# A nanobody against ribosomal protein uS5

The nanobody covered a stretch of β-strand, the loop leading into it and a neighbouring helix on small ribosomal subunit protein uS5 from Magnetococcus marinus. This surface mixed charged and hydrophobic side chains with exposed backbone.

Target sequence: MSQREKKNQEAVYESESEFIEKLVAIKRTAKVVKGGSRFNFSAIVVVGDGKGSVGYGLGKAKEVPEAIRKATDQAQKQMIKVEIKDGRTIFHETIGRFGAGNVVLRPASAGTGIIAGGSMRPIFEAIGISDVLAKSTGTSNPHNLIKATFAALQNISPPKRVAAKRGLAAKNVRIRD

Starting nanobody: EVQLVESGGGLVQPGGSLRLSCAASGFDFGLYSWAWYRQAPGKGRELVAGITFSGRIKYADSVKGRFTISRDNAKNTLYLQMNSLRPEDTAVYYCAAQEGNSRFRLGEFDYWGQGTLVTVSS

Folding the sequences together gives this model.
Amino acid sequence: MSQREKKNQEAVYESESEFIEKLVAIKRTAKVVKGGSRFNFSAIVVVGDGKGSVGYGLGKAKEVPEAIRKATDQAQKQMIKVEIKDGRTIFHETIGRFGAGNVVLRPASAGTGIIAGGSMRPIFEAIGISDVLAKSTGTSNPHNLIKATFAALQNISPPKRVAAKRGLAAKNVRIRD
Amino acid sequence: EVQLVESGGGLVQPGGSLRLSCAASGFDFGLYSWAWYRQAPGKGRELVAGITFSGRIKYADSVKGRFTISRDNAKNTLYLQMNSLRPEDTAVYYCAAQEGNSRFRLGEFDYWGQGTLVTVSS
């Protein structure tokens, strides 16, 4: 049994990957109405498979559990897929922007860990990136930071995709590490 | 101050049922993921069942169809209904909590109860 056949068996079962949920933010808002205060909750949840698929969602409801459920359902419906280098980091530096949010992601060596602000860290944990440097500027708003981070992740181009985009055969592209 | 207190363990015959409870105090219960783990003599702790902060449920293969995890947010209590008990279910059962996370790995849980003993024997 070759190593490729063993890897193919594992790939066949990747649809049963760990389902990862991270609660990024929960916010209670008060609305003054006739007869007192009325509370609404908003939740931001990130979901991922630990193998390059990740999504986020925003949920709003009168109760925290319902807000969380709505955010989780939305995150599952809008997943992106990103190729992860060596199962732990990203292929190259990338930048993402949304609103006032600016995010820069850089590859990191094994053992570095996730060096990221609180709103970004859950995204990397859910997508399965264990080594990355992330810096944000321009906003502390979790929603904008999350959107900027997703934009940065979507800009990642592995060497084979870059070669195909430029009309080069993949075997002629020099692959750094 | 936070506390997790398990109850409901005991001696039961094979095929019997038990309901475990875990009373949680000092928690915003809905922000946590909850799990039951068990540890048989001479073995490590293993996941029995988990319920995430979003309500998603996971069971160990060995207990699927026999055990049911549930929670009551109003009472801050986690439950494990154990039916069709077998001698291999004998263990100390622990409840565990983690905030805002759904990874059911031993190192990911921040809070643990003291455990309740379940013995399944004739």

All structures and outcomes here were computed, and none was measured in an experiment. Residues are numbered sequentially along each chain, not by an antibody scheme. Each trial mutated the best nanobody so far, called the template, and was compared with it.

## 1. L31I and T52S

Together, L31I in CDR1 and T52S in CDR2 were predicted to stabilize the complex, and both entered the template. Leu31 had rested against the target's Leu23 and Ile26, whereas Ile31 kept only Leu23. Ser52 preserved threonine's hydrogen bond to target Glu21 but not its packing there. The nanobody shifted, and its Arg103 and Arg105 lost their salt bridges to target Glu18. These losses did not explain the gain, and this trial alone could credit neither mutation.

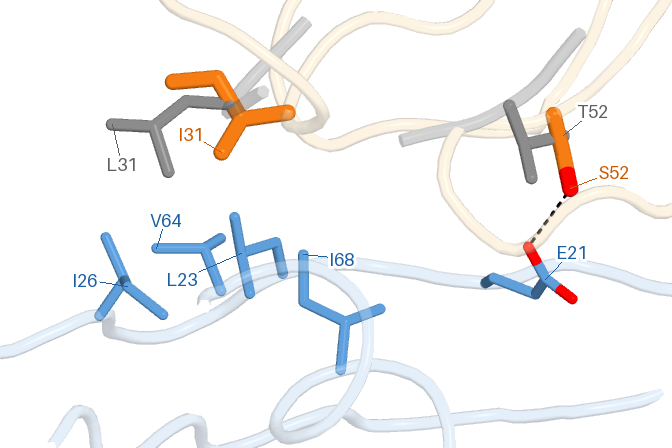
L31I and T52S, with old side chains in gray, new ones in orange, and target Glu21, Leu23, Ile26, Val64 and Ile68 in blue. Only one of the repeated predictions is pictured each time, with dashes for its possible hydrogen bonds; the text follows the consensus of the predictions, so the two can differ.

## 2. I57T

The CDR2 mutation I57T left predicted stability about the same and was not kept. Neither side chain touched the target consistently, which may be why a polar replacement was tolerated. As the pose moved, binder Arg56 traded target Phe19 for Glu16 and Gln76, and binder Ser54 left target Thr72.

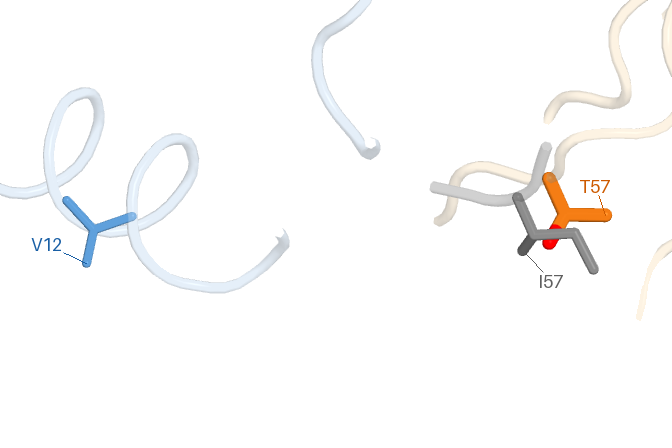
I57T, shown with target Val12.

## 3. F53Q

F53Q, also in CDR2, was predicted to destabilize the complex greatly, so the template stood. The phenylalanine had nestled against the target's Glu21, Lys22, Leu23, Val45 and Ile68, spanning strand and helix. With glutamine, the nanobody could not be placed reliably. A flexible, polar amide was probably a poor substitute for a broad ring on this largely nonpolar patch.

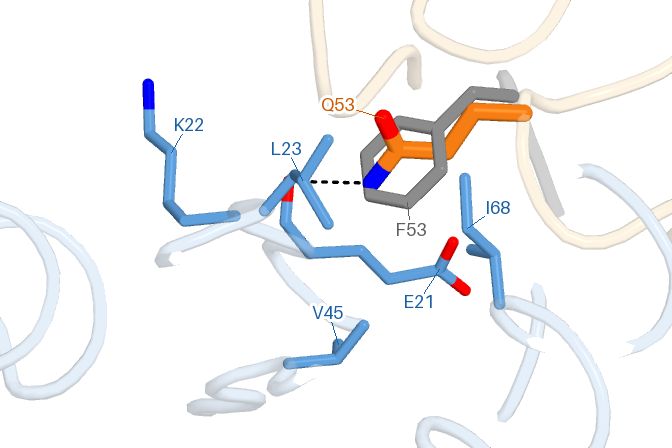
F53Q among target Glu21, Lys22, Leu23, Val45 and Ile68.

## 4. S52T

Restoring threonine with S52T made no appreciable difference to predicted stability, and Ser52 stayed. Either hydroxyl could hydrogen-bond to target Glu21, so the extra methyl group seemed unimportant. In the shifted pose, the binder's Arg56, Lys58 and Asp61 reached target Gln76, Glu18 and Tyr13 respectively, while its Asn101 lost a hydrogen bond to target Lys22.

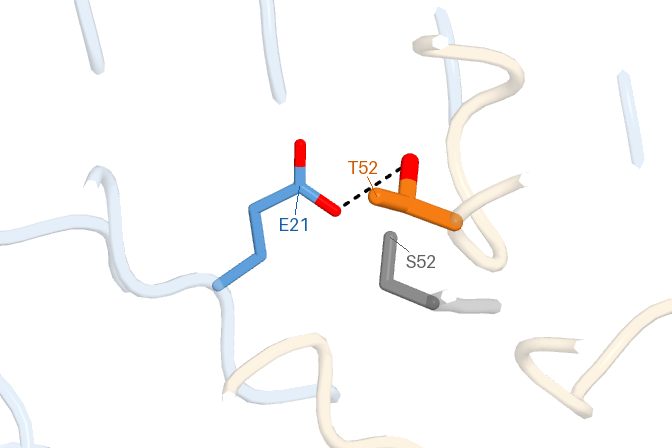
S52T beside target Glu21.

## 5. I31L

The other reversal, I31L, was predicted to destabilize the complex slightly and was dropped. Ile31 had packed against target Leu23, while leucine only grazed target Leu23, Ile26, Val64 and Ile68. The pose also moved, bringing binder Asp61 near the like-charged target Glu16, among other changes. Taken with trial 4, this suggested that isoleucine had contributed to the first gain, perhaps because its branching fitted Leu23 more snugly.

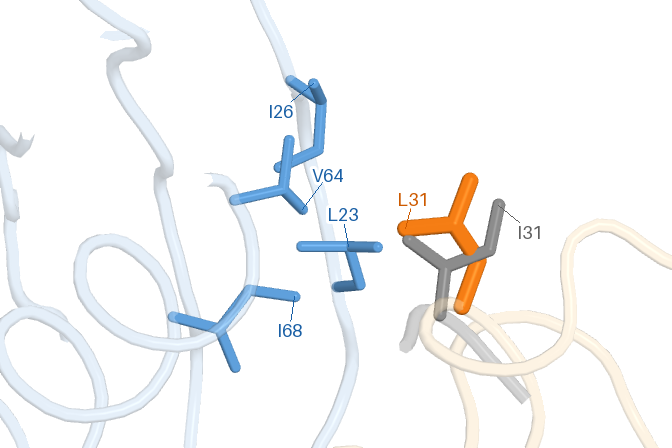
I31L with target Leu23, Ile26, Val64 and Ile68.

## 6. F29Y and Y59L

Predicted stability was essentially unchanged by F29Y in CDR1 with Y59L in CDR2, and neither was adopted. Neither original residue had a steady partner, but Tyr29 now met target Pro65 and Leu59 met target Tyr13. The repositioned binder also reached target Glu10, Ala11 and Ser17, while giving up packing on Thr72 and Phe19. New contacts did not by themselves make a better design.

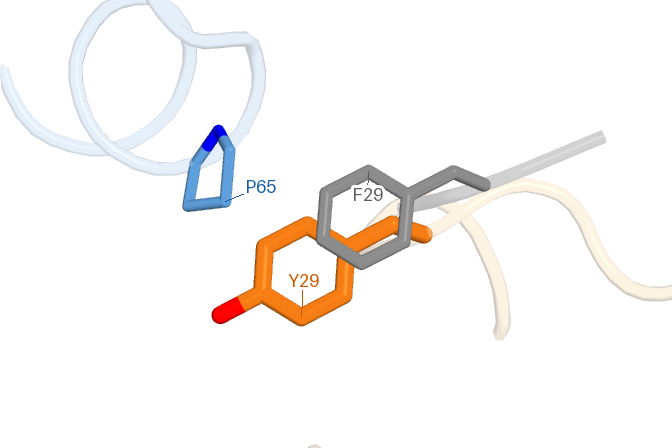
F29Y next to target Pro65.

## 7. S102R

A large destabilization was predicted for S102R in CDR3, and the template kept serine. Ser102 had lain tightly against target Glu21, with hydrogen bonding that included a backbone-to-backbone link. The arginine variant had no dependable binding position. Such close pairing with a strand probably left too little room for a long side chain.

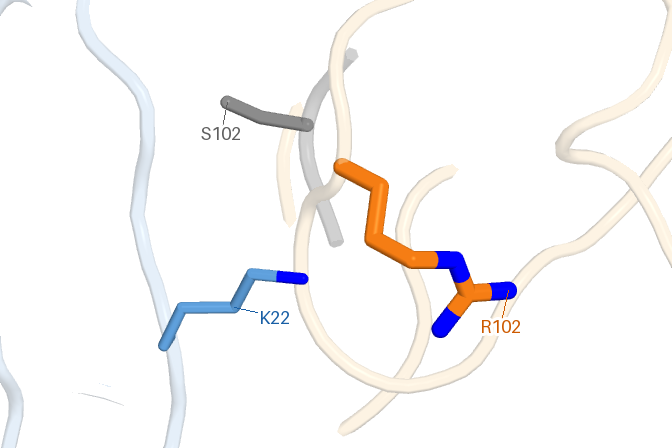
S102R with target Lys22, the old binder overlaid on the new pose.

## 8. G30D

G30D in CDR1 was predicted to stabilize the complex and was carried forward. Glycine had only brushed target Ile68. After a shift in pose, aspartate packed against target Val64 and Pro65 at the start of the helix. The benefit plausibly came from having a side chain to fill that space, and replacing glycine may also have made the loop less flexible.

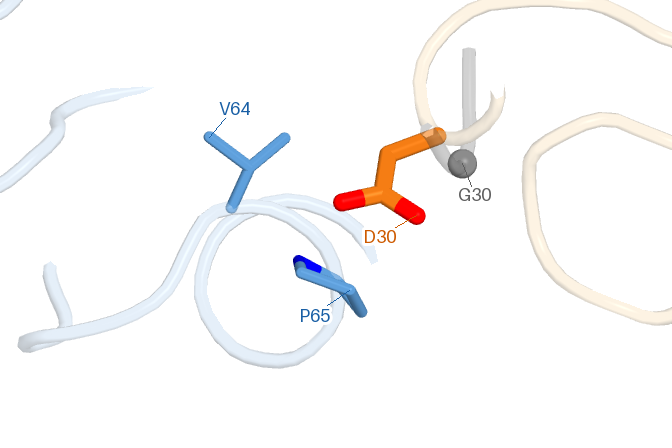
G30D beside target Val64 and Pro65.

## 9. N101S

Shortening a CDR3 side chain with N101S was predicted to destabilize the complex, so Asn101 remained. Both residues hydrogen-bonded to target Lys22 and packed against it, leaving no obvious local explanation. Elsewhere, binder Arg103 lost its packing on target Ile20, and binder Arg56 moved from target Phe19 to Ser15 and Glu16. Losing those hydrophobic partners may have contributed.

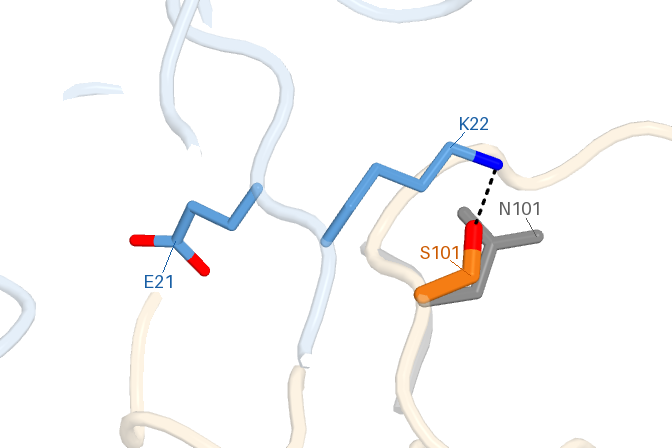
N101S with target Glu21 and Lys22.

## 10. I31M and N101Y

Combining I31M with N101Y was predicted to destabilize the complex severely, and the pair was discarded. In the template, Ile31 had contacted target Leu23 and Asn101 had engaged target Lys22. The double mutant yielded no trustworthy arrangement. Longer methionine or bulkier tyrosine might have crowded the strand, but their effects could not be separated.

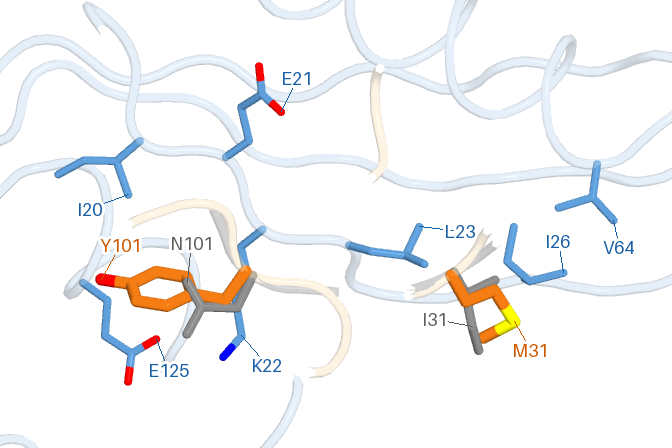
I31M and N101Y with target residues including Ile20, Glu21, Lys22, Leu23 and Ile26.

## 11. L106A

The complex was predicted to be less stable with L106A in CDR3, and leucine was retained. Neither residue made lasting contact with the target, yet the pose changed and binder Arg103 came away from target Ile20. The leucine may have supported the shape of CDR3, an indirect role that the contacts could not establish.

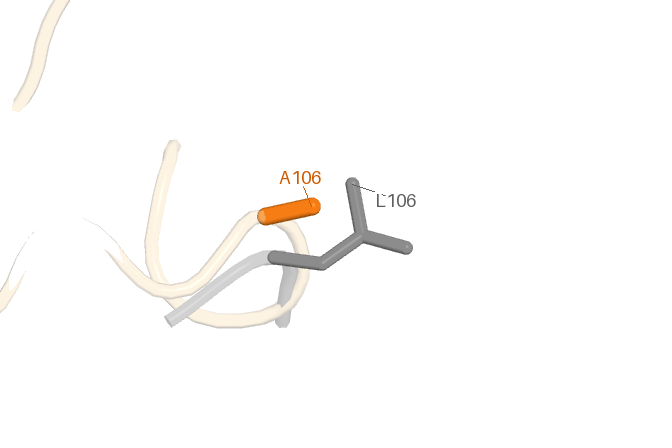
L106A, with no target residue near enough to be drawn.

## 12. S54I

S54I in CDR2 was predicted to stabilize the complex and joined the template. Serine had hydrogen-bonded to target Glu21 and touched target Thr72, whereas isoleucine packed against Glu21. That glutamate also lost its hydrogen bond from binder Ser52 and gained one from binder Ser102, while binder Arg56 left target Phe19. Covering the glutamate's nonpolar stem while its charged tip found another partner may have outweighed the losses.

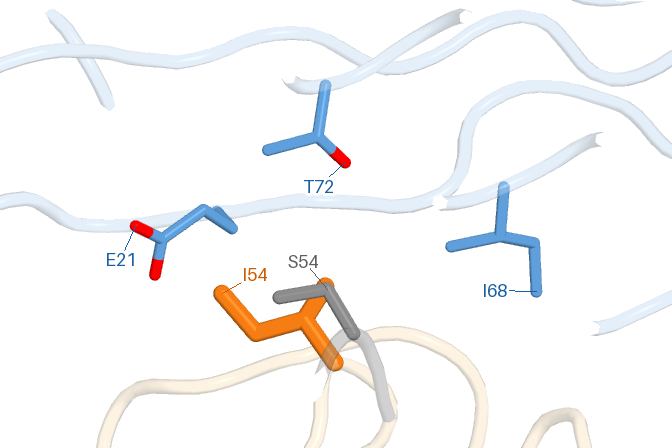
S54I with target Glu21, Ile68 and Thr72.

## 13. S102I and R103N

The adjacent CDR3 mutations S102I and R103N brought a large predicted destabilization and were not kept. Ser102 had bonded to both the backbone and side chain of target Glu21. Arg103 had leaned on target Ile20, although close to the positively charged target Lys22. No convincing pose emerged for the mutant. Crowding at position 102 would agree with trial 7, but the loss of arginine could also have mattered.

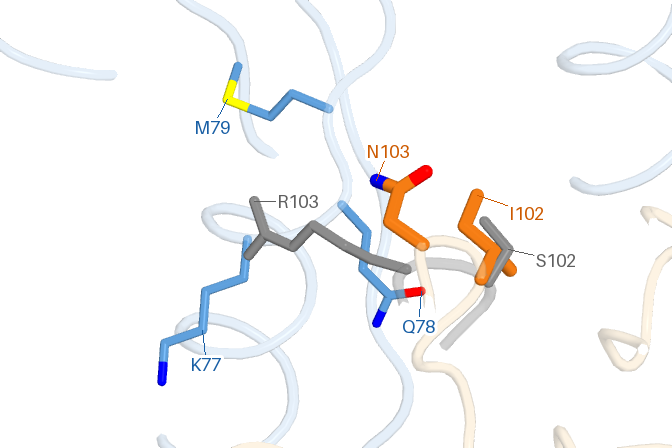
S102I and R103N with target Lys77, Gln78 and Met79, the old binder overlaid on the new pose.

## 14. D30I

D30I was predicted to be roughly neutral, so the template kept Asp30. Isoleucine sat against target Val64 and Pro65 just as aspartate had, and binder Arg56 picked up target Glu14. That such different residues performed alike suggested that the earlier gain over glycine had not depended on charge.

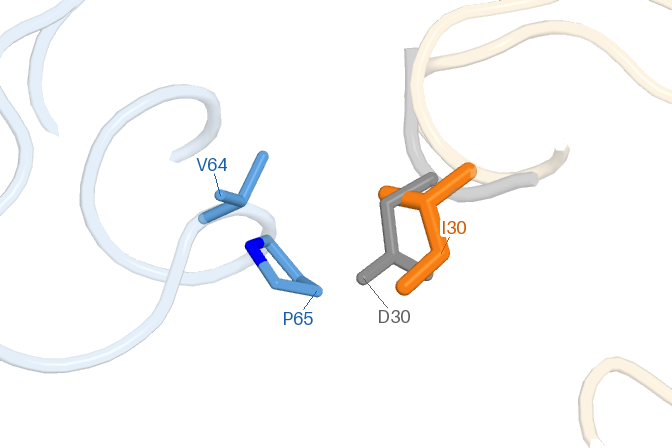
D30I beside target Val64 and Pro65.

## 15. F53L

F53L was predicted to destabilize the complex sharply, and phenylalanine stayed. The ring had packed against target Glu21, Lys22, Leu23 and Ile68, while the leucine variant's placement was uncertain. Since leucine and glutamine both fared badly, hydrophobicity alone appeared insufficient, and the ring's size and flatness probably mattered.

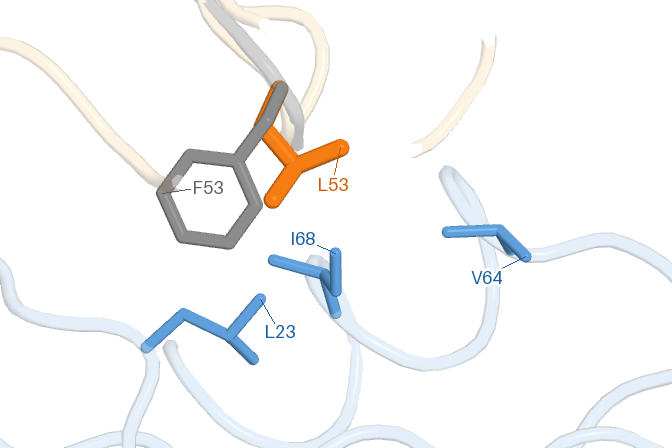
F53L with target Leu23, Val64 and Ile68, the old binder overlaid on the new pose.

## The final design

The best design was the template from trial 12, carrying G30D, L31I, T52S and S54I. Its complex was predicted to be far more stable than the starting one, and its interface was modelled with confidence.

Final nanobody: EVQLVESGGGLVQPGGSLRLSCAASGFDFDIYSWAWYRQAPGKGRELVAGISFIGRIKYADSVKGRFTISRDNAKNTLYLQMNSLRPEDTAVYYCAAQEGNSRFRLGEFDYWGQGTLVTVSS

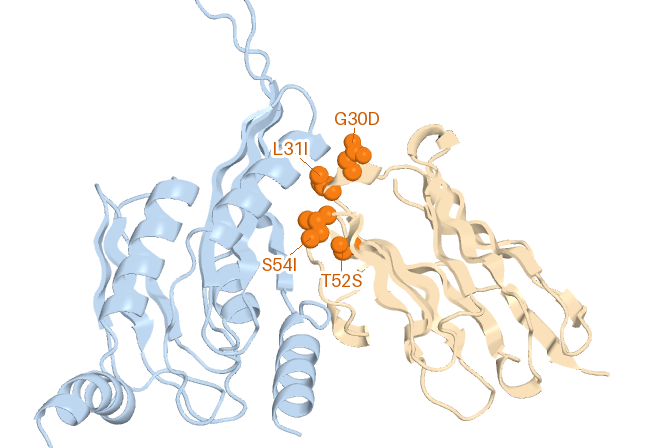
The whole final complex, with the target in pale blue, the binder in pale orange and side chains that differ from the start as orange spheres.

## What this target wanted from a binder

The predictions favored a binder anchored on the target strand from Ile20 to Leu23. In CDR3, Gly100 and Ser102 paired with the backbone of target Leu23 and Glu21. Small, polar serine suited position 102, asparagine outperformed serine at 101, and Arg103 covered target Ile20. In CDR2, aromatic Phe53 bridged strand and helix, while hydrophobic Ile54 packed against target Glu21 and binder Arg56 formed a salt bridge with it. Serine and threonine served equally at 52 when compared. In CDR1, isoleucine was slightly preferred to leucine at 31, and either aspartate or isoleucine at 30 reached target Val64 and Pro65.

The changes to avoid, on these predictions, were removing the binder's ring at 53, adding bulk at 102 and trimming Leu106, despite its lack of steady target contact. The combination of Met31 and Tyr101 was also strongly disfavored, while extra contacts toward the target's N-terminus brought no evident benefit.